Designing an antibody Fv against an OsmC family protein

The target, an OsmC family protein from Nakamurella: MADPRHPRPVDPLDPVADTGRVRVDRTGPGRYAAGNGRATAIPIGLAGSAGAYSPTELLRIALAGCVGLSADHVVSRRLGGESEVSIAVTGDHDPVERRFTRLASTMTLDLSGLDPQAQEQLRAVVTRAVHRYCTVGRTLEHATPVPLAVVGSA

The starting Fv: VH: EVQLLESGGGLVQPGGSLRLSCAASGFTFSKSIMSWVRQAPGKGLEWVSAIFFLENDTYYADSVKGRFTISRDNSKNTLYLQMNSLRAEDTAVYYCAKFDWADLEDTFWGQGTLVTVSS VL: DIVMTQSPDSLAVSLGERATINCKSSQSLLDTVLNENDLAWYQQKPGQPPKLLIYWASTRLSGVPDRFSGSGSGTDFTLTISSLQAEDVAVYYCQQFYTTYLTFGQGTKVEIK

Computed backbone of the complex, before any changes:
């Protein structure tokens, strides 16, 4: 374990070095694999590629996952930790600007066990939790700089 | 039943260090937002720090930033506050609080632990 | 930081009479997406931790007596105790939770006249 007063340099190939860091490595022409040192690698390819996700699919998946995780505790408190939850994300794509102009999330829950007041309260706290806690959603709603540096391997 | 039990308070000299602990039970600790709030003797409430569960997001009041570190150990259901470079104005009862900006019905406070910083 | 200012600093009220505490924030607490005010009221009795009474400016926490009510919007908020009881002697704090950096009012001490 590194001494916190004298931290060691981060080795980019160390599988446990930086929990906030992800990397994507080329595995072949038009094919990449993403990893975080903990989970099964995610294959990345062009839209429609067999066995792979496209970058725009992963963007929508990241938003859907963030929506779910941001509200997981408030849903669990009211519907239980085993209740079914699904999140779908749709996007309006502008092919000229090559971007999404709108991403919309829909969370589907079984509300049948709640009276109308409890249903309204659950919708409110879920909406608030996502609005406050979803880093992916908040990042998308702001003009976030995405600089690129191209460096040679030494 | 939600329970929050602070410990680790005591007397410490200025410039010293102290680590507070908060043992939690009765809820899913790993999915909870936890805070420290302090109250100097005879004074009002001052929020100190919070730790969120989604990212490694921690937040600090300006008065403690750089000197205090909030952390959690989900395997022990325990919240911590590492306090370094303590000053006389840090003298207070320190409360552990479960406070969720989205769901205030789920708000709970511990009984507090006293930290006294004096020579 | 959002500054929260309470008035008065202390208040003496006869049993059964109305107590009114005001809270003013240095900026609006209205979340325009959710259409709700991110303001809470706490009661603190001597030797005890604070106890939440009201959130979203006017929503009573489950179990809080209905003599406690909150009102207001934007920057101006009020806590009202419609008929003061002996057990209501305490210090009351308003708190904003509009930002991640929570701030409290300085407190209002309520006593029996």

All structures and binding outcomes here were computed, and none was measured. Numbering is sequential along each chain. Binder residues are marked VH or VL, and unmarked residues belong to the target.

The site was mostly helical and rich in arginine. One stretch presented Leu69, Ser70, Asp72, His73, Val74, Arg77 and Arg78, and another Val125, Arg128, His131, Arg132 and Tyr133. The starting VH loops gathered around Tyr133 and reached across the first stretch, while the VL loops met Arg128, His131 and Arg132. Each variant was built on the best design so far, the incumbent, and compared with it.

According to the prediction, VH Lys31Leu + VH Trp101Tyr + VL Val33Lys + VL Asp38Tyr made the binder no better or worse at holding the target. VH Leu31 gave up a salt bridge to Asp72, and VL Tyr38 traded bridges to Arg128 and Arg132 for packing against Arg132. Meanwhile, VL Lys33 paired with Glu141 and VH Tyr101 added packing against Tyr133, so gains may have offset losses. The starting design remained the incumbent.

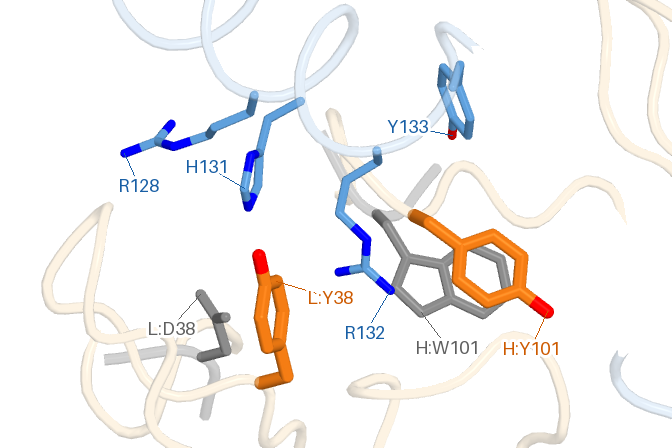
VH Trp101Tyr and VL Asp38Tyr, old side chains in gray and new in orange, with target Arg128, His131, Arg132 and Tyr133 in blue. The close-ups each come from a single predicted structure, whose polar contacts are dashed; the description keeps to bonds found in a majority of the models.

As a variant of the incumbent, VH Phe53Leu + VH Trp101Gln + VL Phe97Leu + VL Tyr98Ser was predicted to be about as effective a binder. VH Leu53 still lay against His73 and VH Gln101 against Arg132, although VL Leu97 lost packing with Arg128 and VL Ser98 only grazed Arg132. Backbone hydrogen bonds, which need no aromatic ring, persisted from VH Gln101 and VL Leu97, perhaps explaining the tolerance. The swaps were not kept.

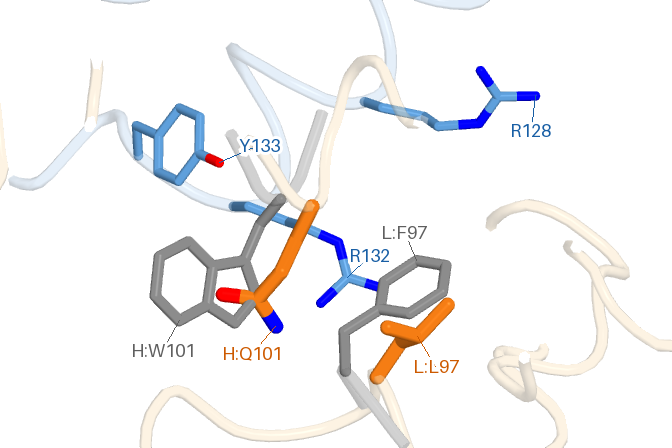
VH Trp101Gln and VL Phe97Leu beside target Arg128, Arg132 and Tyr133.

After VH Lys31Arg + VH Leu54Tyr + VH Asp100Arg + VL Asp38Thr, the binder was expected to bind far more loosely. It could not be placed reliably, so only the old contacts offered clues. VH Asp100 had hydrogen-bonded to His73 and Tyr133, and VL Asp38 had paired with Arg128 and Arg132. Removing these acids while adding positive charge plausibly suited the basic site poorly. The incumbent stood.

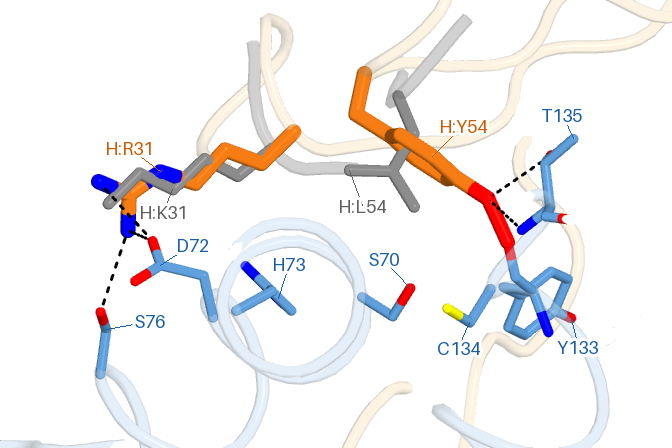
VH Leu54Tyr and VH Lys31Arg with target residues including Ser70, Asp72, His73 and Tyr133.

The computed outcome of VH Asp100Tyr + VH Trp101Ile + VL Trp56Asp + VL Phe97Tyr for engagement of the target was a large loss. VH Tyr100 reached the Ser70 backbone but lacked the aspartate's hydrogen bonds to His73 and Tyr133. The binder shifted, separating VH Phe53 from His73 and VH Ala102 from Tyr133, and neither new VL residue retained packing with Arg128. Crowding at the center and poorer cover for that arginine may each have contributed. The variant was dropped.

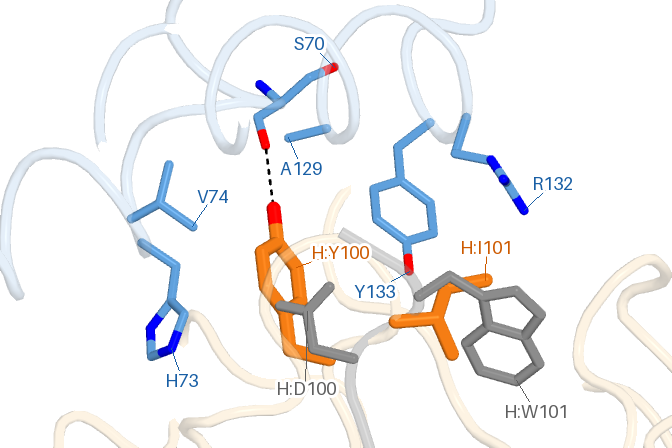
VH Asp100Tyr and VH Trp101Ile among target Ser70, His73, Val74, Arg132 and Tyr133.

The VH Phe53Gly + VH Leu54Gln + VH Asp103Gln + VL Thr99Ile variant looked like a far worse binder than the incumbent in the model. VH positions 53 and 54 lost their hydrophobic hold on His73, Leu69 and Tyr133. Neutral VH Gln103 hydrogen-bonded to Arg78 and touched Val125, but could not reproduce the salt bridges to Arg77 and Arg78. Either loss could have mattered, whereas VL Thr99 had made little contact. Nothing was carried forward.

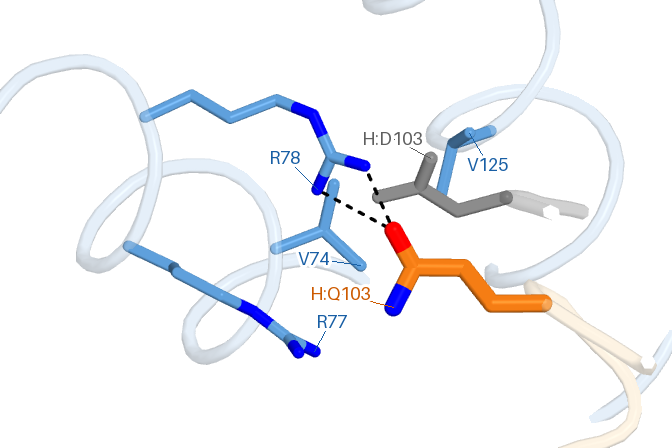
VH Asp103Gln with target Val74, Arg77, Arg78 and Val125.

According to the prediction, VH Glu55Asn + VH Asn56Leu + VH Asp100Gly + VL Leu34Tyr made the binder much worse at holding the target. No dependable arrangement of the complex emerged. Glycine removed the side chain that had bonded to His73 and Tyr133, again casting suspicion on the loss of VH Asp100, though VL Tyr34 might also have crowded Thr127, Arg128 and His131. The starting design stayed.

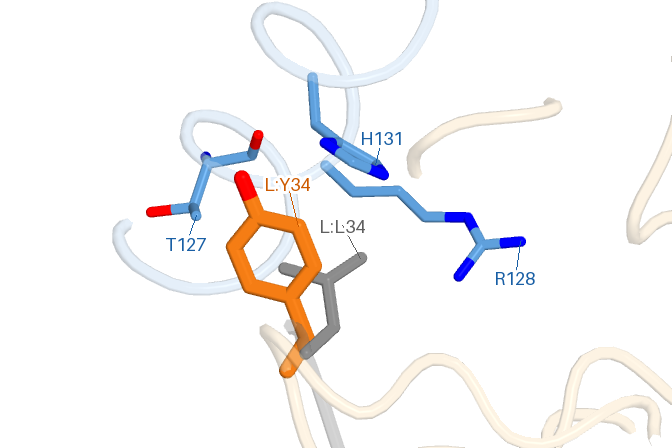
VL Leu34Tyr overlaid on the earlier design's pose, near target Thr127, Arg128 and His131.

As a variant of the incumbent, VL Glu36Gln was predicted to be a stronger binder. The glutamate had formed a salt bridge with Arg128, whereas the glutamine only brushed Ala124 and Arg128. Elsewhere, VH Asp103 gained contact with Val125, but that had also happened in variants that did not improve, so the contacts did not explain the gain. This variant became the incumbent.

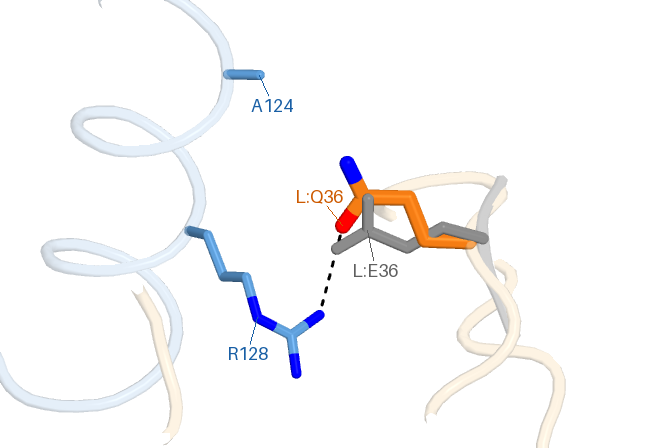
VL Glu36Gln beside target Ala124 and Arg128.

After VH Ile33Val + VH Phe53Trp + VH Leu54Ile + VH Trp101Tyr, the binder was expected to bind tighter. In a shifted pose, VH Trp53 covered Ser70 and Tyr133 as well as His73, and VH Ile54 touched Ser70 as well as Leu69. VH Tyr101 kept its backbone hydrogen bonds and added packing against Tyr133, which VH Val33 still met. Broader packing probably helped, though no single swap could be credited. All were carried into the new incumbent.

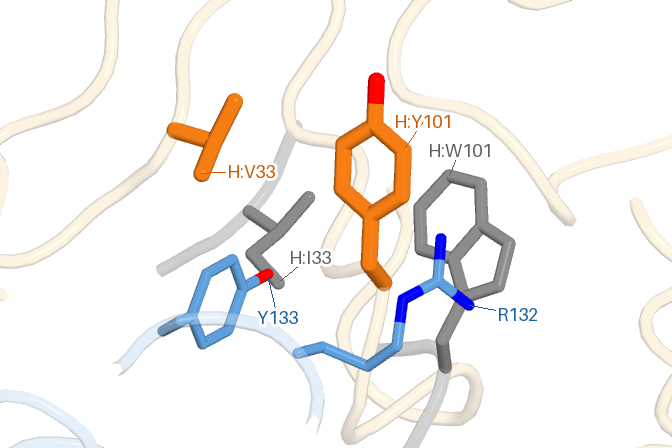
VH Trp101Tyr and VH Ile33Val around target Arg132 and Tyr133.

The computed outcome of VL Gln36Glu for engagement of the target was essentially no change. This reversal replaced a hydrogen bond to Arg128 with the original salt bridge, while VH Tyr101 lost its backbone bond to that arginine. The earlier advantage of glutamine therefore seemed to depend on its surroundings. The incumbent kept VL Gln36.

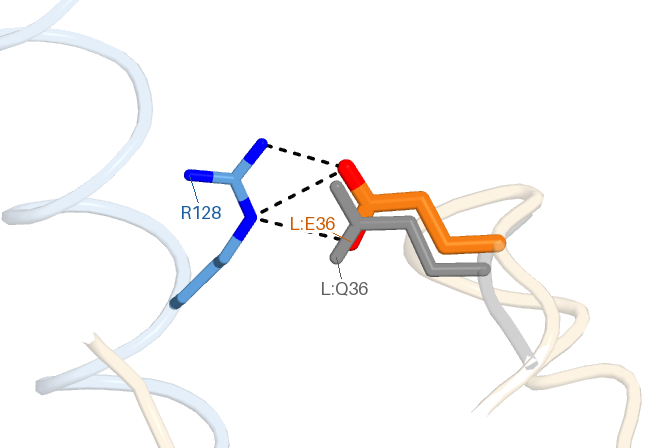
VL Gln36Glu next to target Arg128.

The VL Tyr98Phe variant looked like neither a better nor a worse binder than the incumbent in the model. The backbone hydrogen bond to Arg132 faded to a glancing contact, and VH Tyr101 and VL Gln36 lost hydrogen bonds to Arg128. The hydroxyl nevertheless appeared dispensable. The swap was not adopted.

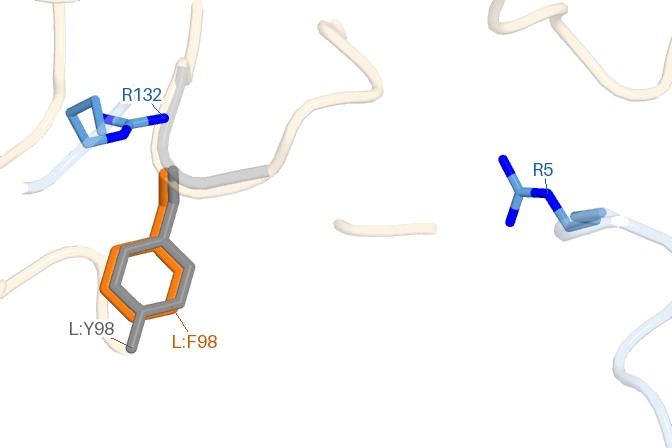
VL Tyr98Phe with target Arg5 and Arg132.

According to the prediction, VH Tyr101Asn made the binder worse at holding the target. Asparagine preserved the backbone hydrogen bonds and added a bond to Arg128, but the ring's packing against Arg132 and Tyr133 vanished, and VH Trp53 slipped off Tyr133. Packing apparently mattered more here than extra polar contacts. The glutamine tolerated earlier had, unlike asparagine, still rested against Arg132. VH Tyr101 stayed.

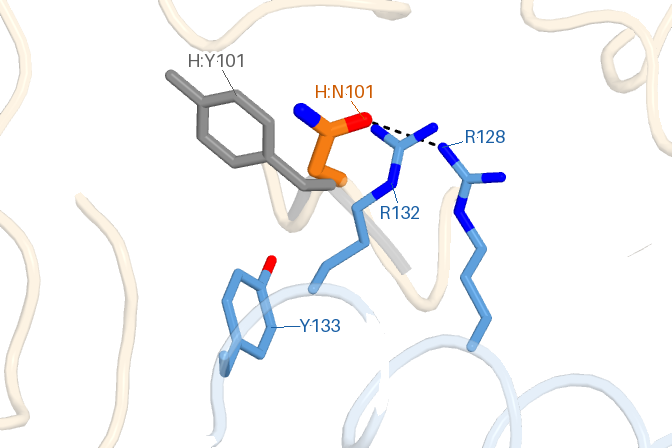
VH Tyr101Asn beside target Arg128, Arg132 and Tyr133.

As a variant of the incumbent, VH Lys31Ser + VH Tyr59Trp + VH Asp100Trp + VH Ala102Glu was predicted to be a far weaker binder. VH Trp100 touched His73 and Tyr133 without hydrogen-bonding to them, VH Ser31 lost the Asp72 salt bridge, and VH Trp53 left His73. VH Glu102 gained a bond to Tyr133, while VH Trp59 made no lasting contact. Larger side chains at the center probably disturbed the fit. The incumbent was retained.

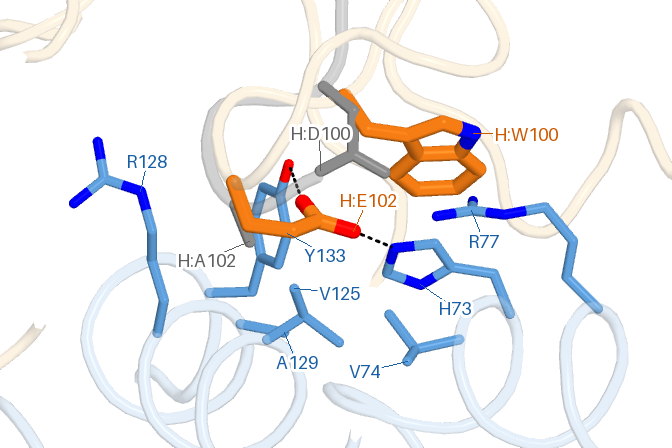
VH Ala102Glu and VH Asp100Trp with target residues including His73, Arg128, Ala129 and Tyr133.

After VH Ile54Leu + VH Thr58Val + VH Asp103Met + VL Gln27Asn, the binder was expected to bind more loosely. VH Met103 preserved packing with Val74 and Val125 but forfeited the salt bridges to Arg77 and Arg78. VH Leu54 kept the same partners and the other swaps were peripheral, making the lost charge the likeliest cause, even though VH Glu105 picked up Arg78. These swaps were discarded.

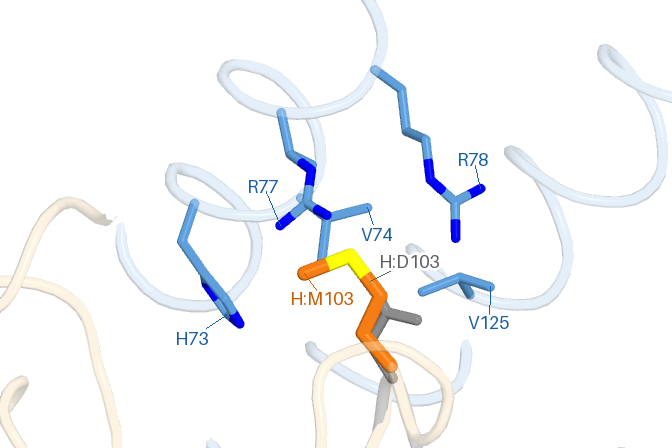
VH Asp103Met among target His73, Val74, Arg77, Arg78 and Val125.

The computed outcome of VH Lys31Leu + VH Trp53Phe + VL Val33Lys + VL Tyr98Phe for engagement of the target was an improvement. VH Leu31 lost the salt bridge but still lay against Asp72, and gained a backbone hydrogen bond to His73. The other swapped positions kept their partners. As the binder shifted, VH Ile54 reached Tyr133, and VH Glu105 and VH Glu55 met Arg77 and Thr135, respectively. The benefit may have come from this overall reseating, and the whole set was kept.

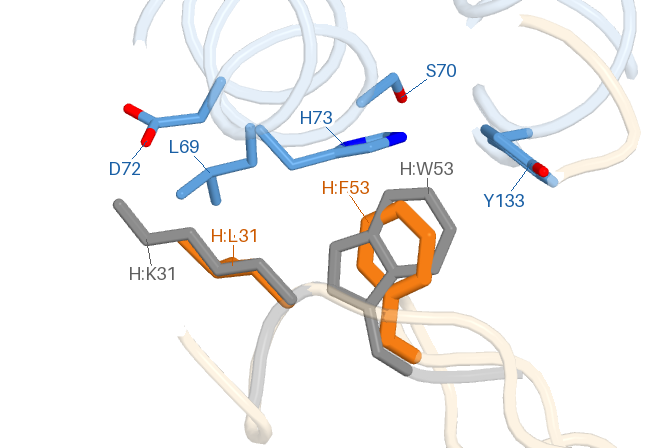
VH Trp53Phe and VH Lys31Leu, with the old binder overlaid on the new pose, near target Leu69, Ser70, Asp72, His73 and Tyr133.

The VH Phe53Pro + VH Asn56Asp + VL Tyr55Leu + VL Phe98Ile variant looked like a worse binder than the incumbent in the model. VH Pro53 abandoned Ser70, His73 and Tyr133, and its loop neighbors lost Tyr133 and Thr135, perhaps because proline constrained the backbone. VL Leu55 could not supply the tyrosine's hydrogen bond to Gln121. VL Ile98 kept its backbone bond to Arg132, and VH Asp56 found no stable partner. The incumbent stood.

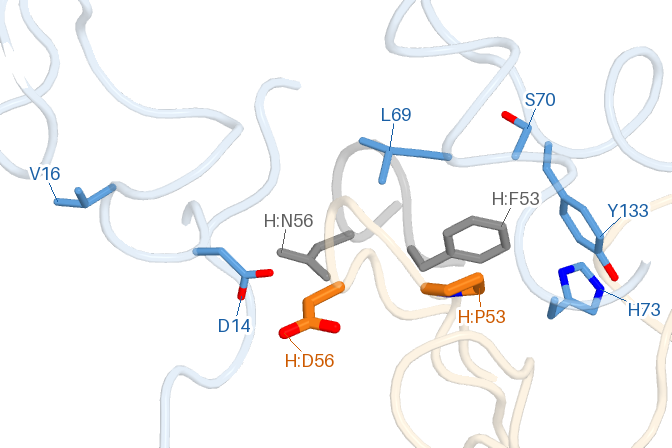
VH Phe53Pro and VH Asn56Asp with target Asp14, Val16, Leu69, Ser70, His73 and Tyr133.

The best design overall carried VH Lys31Leu + VH Ile33Val + VH Leu54Ile + VH Trp101Tyr + VL Val33Lys + VL Glu36Gln + VL Tyr98Phe. Its interface was confidently modelled, and it was predicted to bind far better than the start.

Its sequence: VH: EVQLLESGGGLVQPGGSLRLSCAASGFTFSLSVMSWVRQAPGKGLEWVSAIFFIENDTYYADSVKGRFTISRDNSKNTLYLQMNSLRAEDTAVYYCAKFDYADLEDTFWGQGTLVTVSS VL: DIVMTQSPDSLAVSLGERATINCKSSQSLLDTKLNQNDLAWYQQKPGQPPKLLIYWASTRLSGVPDRFSGSGSGTDFTLTISSLQAEDVAVYYCQQFFTTYLTFGQGTKVEIK

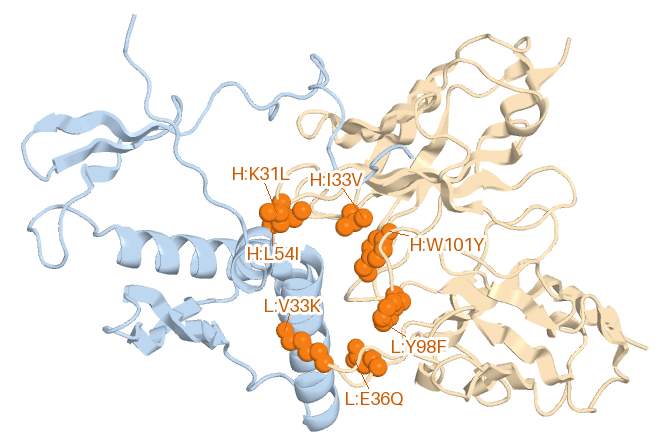
The final complex, with the target in pale blue, the binder in pale orange and side chains that differ from the start as orange spheres.

For this target, the predictions favored small acids at the center: VH Asp100 for hydrogen bonds to His73 and Tyr133, and VH Asp103 facing Arg77 and Arg78, alongside the untested VH Asp106. Every variant replacing VH Asp100 or VH Asp103 fared worse, though always with other swaps present. Around these, the predictions favored hydrophobic cover for Leu69, Ser70, His73 and Tyr133, with an aromatic ring at VH 53 and branched side chains at VH 33 and VH 54, together with tyrosine at VH 101 against Arg132 and Tyr133.

VL Gln36, VL Asp38, VL Trp56 and VL Phe97 surrounded Arg128 in the best model, but not every salt bridge was needed, and VL 98, which bonded through its backbone, tolerated different side chains. The predictions argued against bulky, basic or glycine replacements at VH 100, neutral residues at VH 103, glycine or proline at VH 53, and trading packing for polar contacts at VH 101.